# Designing a minibinder for a Campylobacter WG repeat protein

A phenylalanine, one residue from the end of the target sequence, offers its aromatic ring at a site built from strands and loops. The target is a WG repeat-containing protein from Campylobacter concisus, possibly just one domain of it, and the binder is a 64-residue miniprotein. All structures and binding outcomes here are computed, not measured.

Target sequence: MLDEYKNELEISKEFDEVNDFSGGWARVKKDGKYYKVNTSGNIIFYYDENENLIEVLDKVIDRSNNTFFLSRLGDKFGLLDENFNVVVKNSIYGKFEVLQRINETTFLIKIAERDIFVDSEGNFR

Starting binder: SQEEAESMTLSDLEREANRTLRELLQLQGAENQVDVFRVLIAQAKSKEHMYNIIQQFKKYIASQ

Predicted structure:
Amino acid sequence: MLDEYKNELEISKEFDEVNDFSGGWARVKKDGKYYKVNTSGNIIFYYDENENLIEVLDKVIDRSNNTFFLSRLGDKFGLLDENFNVVVKNSIYGKFEVLQRINETTFLIKIAERDIFVDSEGNFR
Amino acid sequence: SQEEAESMTLSDLEREANRTLRELLQLQGAENQVDVFRVLIAQAKSKEHMYNIIQQFKKYIASQ
């Protein structure tokens, strides 16, 4: 495990604002967006425009090498791109994996061991 | 809605889930959605969770 002092230095280089760590996390800002990061520097929460805390889960790389993060708001799952923009709203009531971004608004996902198309609003297609 | 989910009994939700499943089974090409629905309903942790799964799949059905 990296020591907390070294991690704070690395985090401050990546973010525009870094608050002090408390309880194992710190609030940080980058490009006008707020996050919580752990002592390892991993983003664990994203604040949406309404200040909802959206949990940032697994990093996923699709078949075309696009990077995404699975997100969760309560029982609802969604998807963030590598810049933490919402690309699928937190509206899917089951954990999923991203297999492939088909286009700007459509994704092929694996949920409950089955391949399903979903759009940016979280609607199954 | 959350209020609607809270007012339904588990028996009501089971009947709605069975109706939703029957509708899914009548759609062409929805075999994956049927399988996903069965798994998600079986794993639902609350009446609200179950209600929301049902509504998600009703929305899919309506779009077909």

Initially, binder helix 3 lies against target I111, A112 and R114 to I116. Helix 4 meets target D75, S91, Y93 and N123 to R125, including that phenylalanine, F124. Each round makes substitutions in the parent, the best design so far, and is judged against it.

## Round 1: Q33R and D35E

Q: How do Q33R and D35E fare together?

A: The variant underperforms in silico and has no reliable docked position. In the parent, binder Q33 rests on target I116, and binder D35 forms a salt bridge with target R114. Arginine adds positive charge near R114, while glutamate may be too long for the bridge. Either could be responsible.

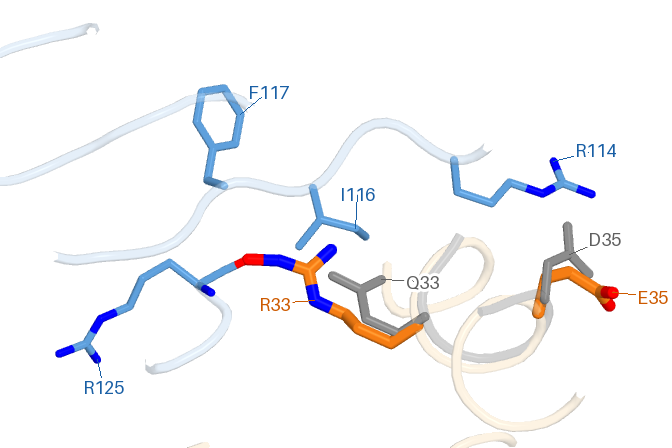
Q33R and D35E near target R114, I116, F117 and R125, with old side chains gray, new ones orange and target residues blue. Here and below, any dashes link polar atoms that lie close in one sampled model; some don't hold up in repeat predictions, and the text doesn't count them.

## Round 2: H49M

Q: What does H49M do in helix 4?

A: The modelled interface improves. Histidine touches only target D75, whereas methionine also reaches target Y93, probably because its flexible, nonpolar chain suits the ring. Binder N52 gains a hydrogen bond to Y93, binder I53 settles against the same residue, and binder L40 meets target I111. Binder Q56 loses its bond to the Y93 backbone. The parent now carries M49.

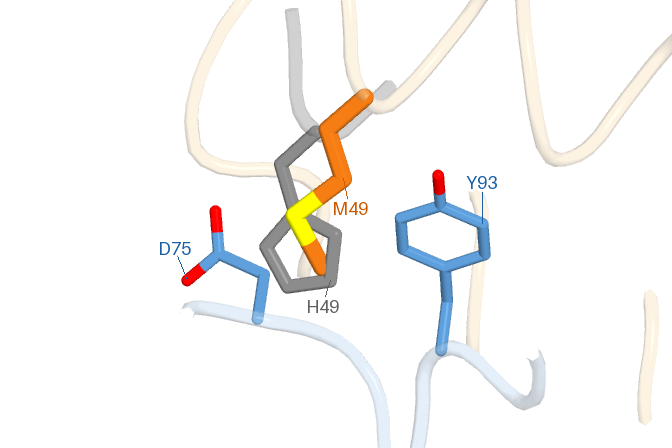
H49M beside target D75 and Y93.

## Round 3: K45E and Y60A

Q: What follows from K45E with Y60A?

A: This design is predicted to bind worse. Binder K45, in a loop, only grazes target D75, and glutamate makes no lasting contact. Binder Y60 lies against target F124 and R125, but alanine keeps only F124. Binder V36 also leaves target I116, although binder Q33 gains a hydrogen bond to the R125 backbone. Losing the ring may cost packing, and E45 may repel D75.

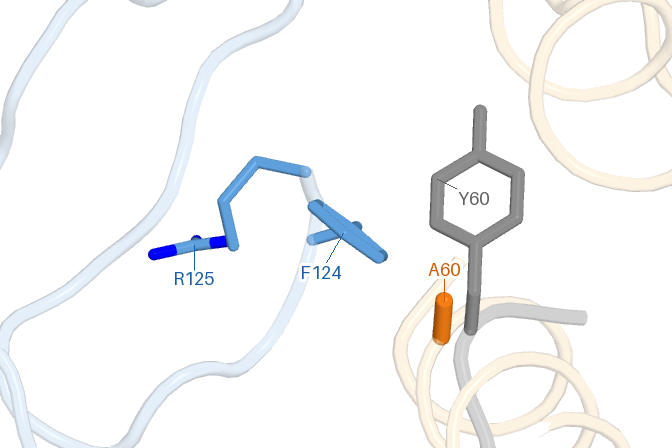
Y60A beside target F124 and R125.

## Round 4: M49I and Y60R

Q: How does the binder respond to M49I and Y60R?

A: The modelled interface deteriorates sharply, leaving the binder's placement uncertain. Branched isoleucine may not follow methionine's path to target D75 and Y93. Arginine replaces the ring against target F124 and R125, and could be repelled by the latter. Their effects cannot be separated.

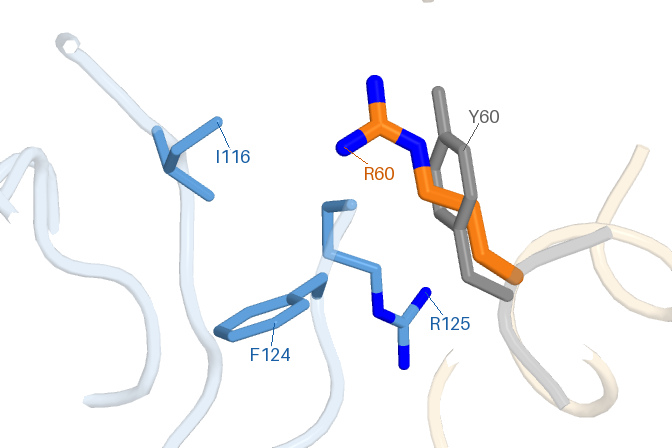
Y60R laid onto the parent's pose, near target I116, F124 and R125.

## Round 5: N32K and Q56P

Q: What happens with N32K and Q56P?

A: Binding is predicted to be far worse, and no dependable complex emerges. Binder N32 touches target R114 and hydrogen-bonds to the D115 backbone, so lysine would bring like charges together. Binder Q56 rests on target F124 and bonds to the S91 and G122 backbones. Proline cannot donate those bonds and may distort helix 4.

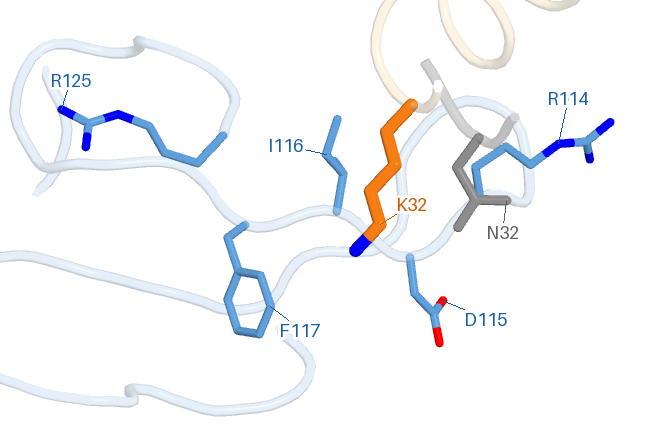
N32K near target R114, D115, I116, F117 and R125.

## Round 6: L40Y and Q56Y

Q: Where do L40Y and Q56Y leave the design?

A: It underperforms heavily in silico, with no trustworthy docking. Large rings replace both the leucine against target I111 and the glutamine that bonds to the target backbone. Crowding at either position is plausible.

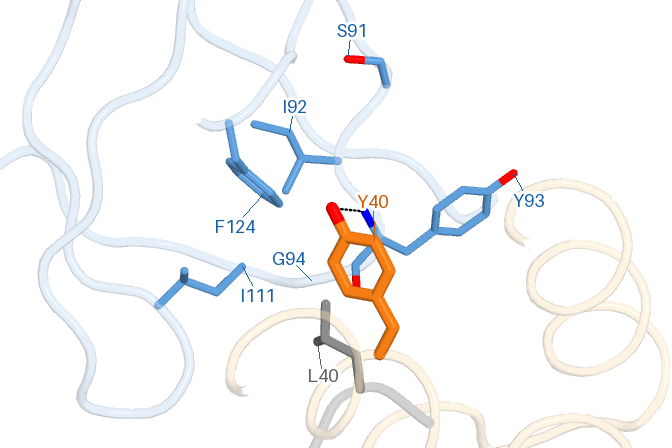
L40Y near target S91, I92, Y93, G94, I111 and F124.

## Round 7: F57R

Q: What is the effect of F57R?

A: The variant is predicted to bind far worse, and its position on the target becomes uncertain. Binder F57 packs against target F124 in the parent. As the only substitution, F57R accounts for the decline, which suggests that a charged chain cannot replace this nonpolar ring.

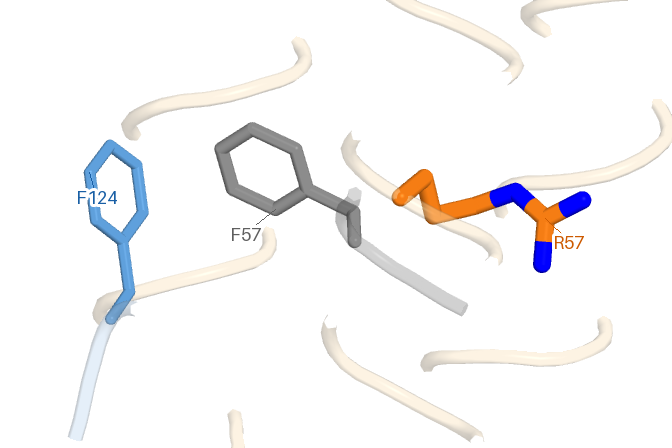
F57R beside target F124.

## Round 8: V36L

Q: How does V36L compare with the parent?

A: The two are about level in silico. Like valine, leucine touches target I111 and I116, but it exchanges R114 for F124, while binder L40 loses I111. The extra bulk appears to redistribute the packing without net benefit, so V36 stays.

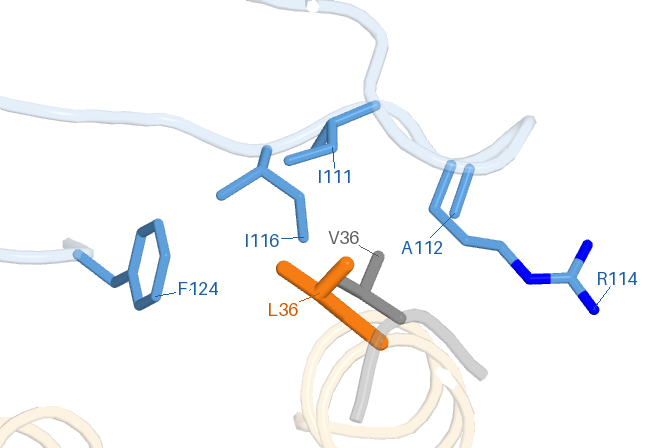
V36L among target I111, A112, R114, I116 and F124.

## Round 9: N52Q

Q: What comes of N52Q?

A: Predicted binding is essentially unchanged. The longer glutamine still lies against target Y93 but loses asparagine's hydrogen bond to it, suggesting that this bond contributes little. The parent keeps N52.

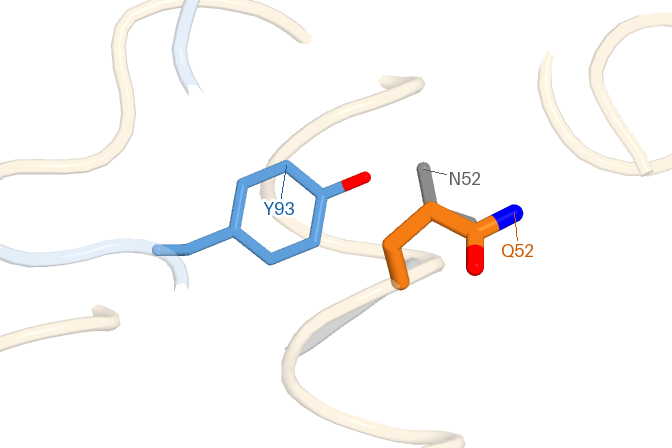
N52Q beside target Y93.

## Round 10: Y60F

Q: How does Y60F perform?

A: The modelled interface holds steady. Phenylalanine covers target F124 and R125 as tyrosine does, so the hydroxyl seems dispensable. With no gain, Y60 remains.

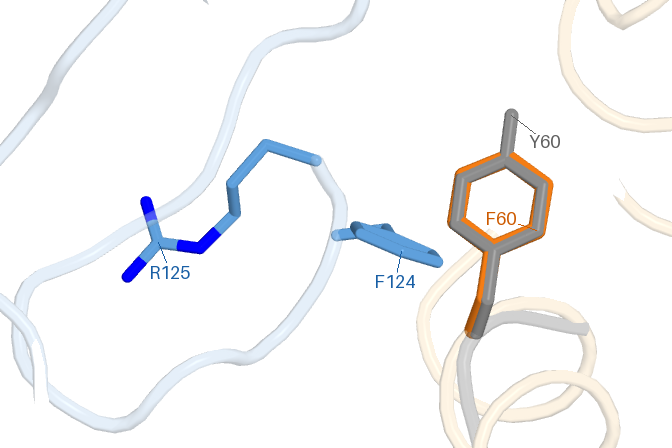
Y60F beside target F124 and R125.

## Round 11: L40Q and I53T

Q: What results from L40Q with I53T?

A: The pair underperforms in silico. Binder position 40 trades packing on target I111 for a hydrogen bond to the Y93 backbone. At binder position 53, threonine only brushes the Y93 that isoleucine rests against. The new bond apparently fails to repay the lost hydrophobic contact.

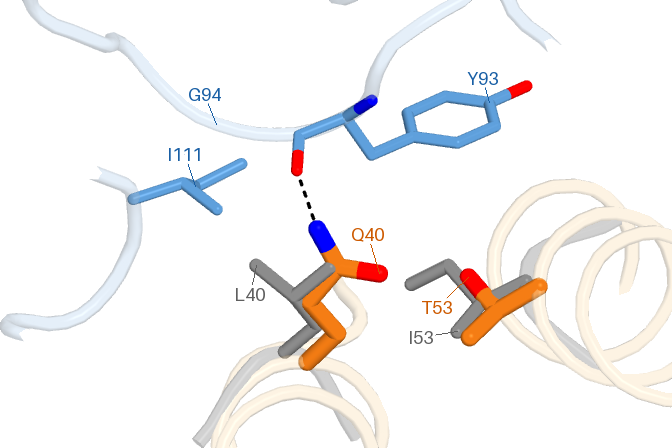
L40Q and I53T near target Y93, G94 and I111.

## Round 12: Q33H and N52E

Q: What do Q33H and N52E do together?

A: This variant outperforms the parent in silico. Binder H33 keeps the contact with target I116 and adds a hydrogen bond to the R125 backbone. Binder E52 stays against target Y93 without asparagine's hydrogen bond. Histidine's ring may combine packing and bonding well, but neither substitution is tested alone. Both are carried forward.

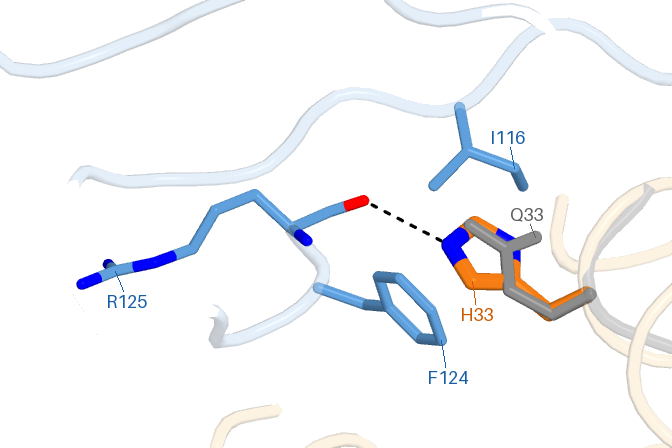
Q33H near target I116, F124 and R125.

## Round 13: D35E and M49L

Q: How do D35E and M49L affect the design?

A: The modelled interface deteriorates. Binder E35 still touches target R114 but loses the salt bridge, while binder L49 retains target D75 and Y93. Binder L40 leaves target I111, though binder E52 and Q56 gain hydrogen bonds to target Y93 and the S91 backbone, respectively. The broken bridge is a plausible cause, but leucine may contribute.

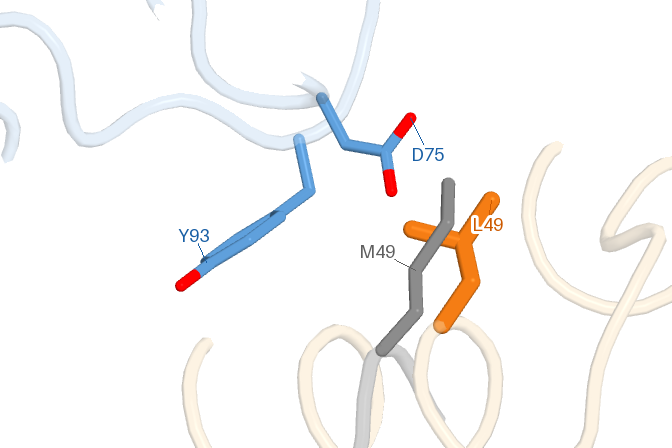
M49L beside target D75 and Y93.

## Round 14: M49T

Q: What is the outcome of M49T?

A: It is predicted to bind about as well as the parent. Threonine keeps the contact with target Y93 and hydrogen-bonds to D75 where methionine packs, and binder Q56 regains the target S91 backbone. These polar contacts may offset the smaller size. M49 is retained.

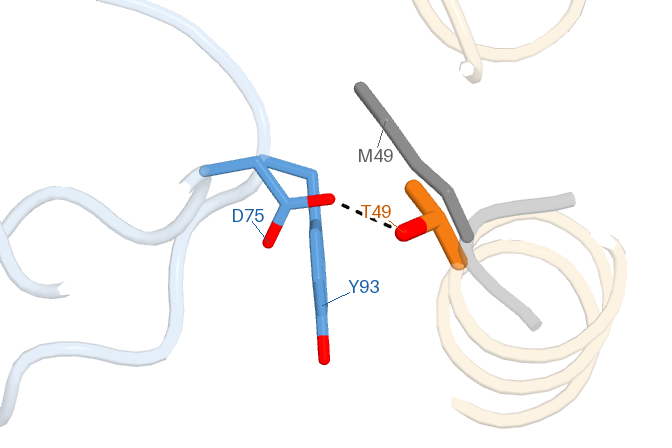
M49T beside target D75 and Y93.

## Round 15: H33Y and L40D

Q: What happens when H33Y accompanies L40D?

A: Predicted binding is much worse, with no credible bound arrangement. Tyrosine may be too large for histidine's place by target I116 and the R125 backbone. Aspartate puts a charge where leucine meets nonpolar target I111. Either could disrupt the interface.

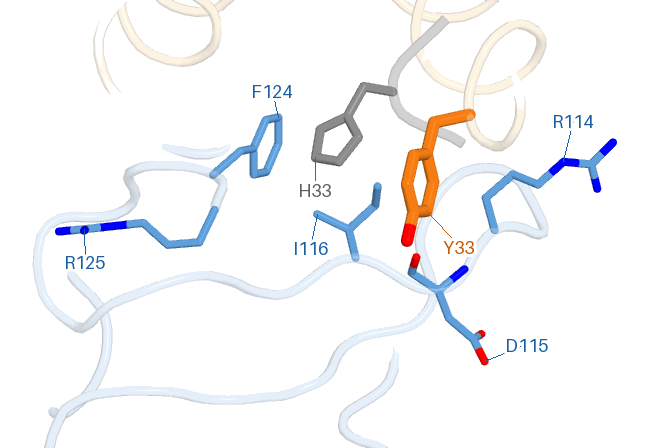
H33Y laid onto the parent's pose, near target R114, D115, I116, F124 and R125.

## Round 16: V39I and Q56W

Q: How does the design fare with V39I and Q56W?

A: It underperforms by a wide margin in silico and cannot be placed reliably. Isoleucine adds bulk where binder V39 meets target A112. Tryptophan replaces the slender glutamine that rests on target F124 and bonds to the G122 backbone. Every round altering Q56 fares poorly, but each includes another substitution, so its importance remains an inference.

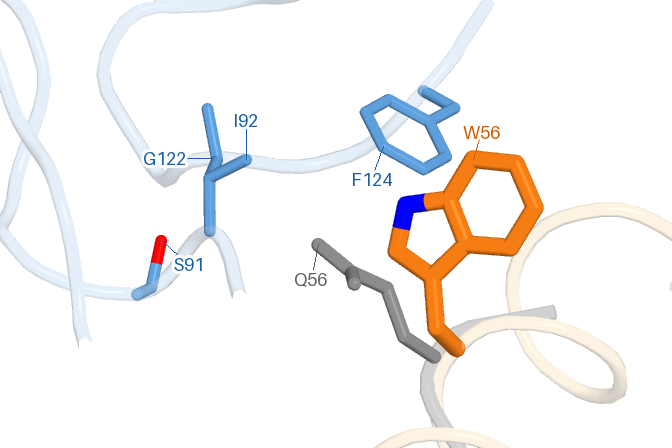
Q56W laid onto the parent's pose, near target S91, I92, G122 and F124.

## The final design

The best design comes from round 12 and carries Q33H, H49M and N52E. It is predicted to bind far better than the starting binder, with a confidently modelled interface.

Final binder: SQEEAESMTLSDLEREANRTLRELLQLQGAENHVDVFRVLIAQAKSKEMMYEIIQQFKKYIASQ

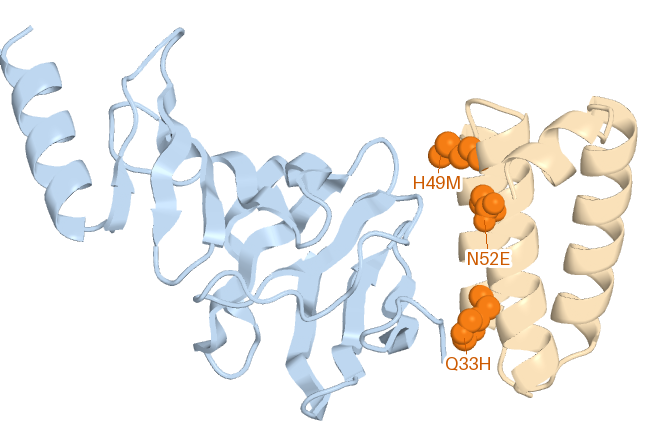
The whole final complex, with the target pale blue, the binder pale orange and side chains that differ from the start as orange spheres.

## What this target wants

Around target F124, the predictions favor phenylalanine at binder position 57, tyrosine or phenylalanine at 60, and glutamine at 56 to reach the backbone. Beside target Y93, they favor methionine or threonine at binder position 49 and isoleucine at 53, while 52 accommodates several polar side chains.

Along the target strands, the favored binder has valine or leucine at 36, valine at 39 and leucine at 40 against the nonpolar patch of I111, A112 and I116. Polar contacts border this patch: binder D35 pairs with target R114, while binder N32 and H33 bond to the backbones of target D115 and R125. Binder K59 adds a hydrogen bond to target N123, though its value is untested.

The clearest substitution to avoid is arginine at binder position 57. With less certainty, because the evidence comes from paired substitutions, the predictions also disfavor positive charge at 32, 33 or 60, alanine at 60, glutamate at 35, polar or bulky residues at 40, and proline or large rings at 56.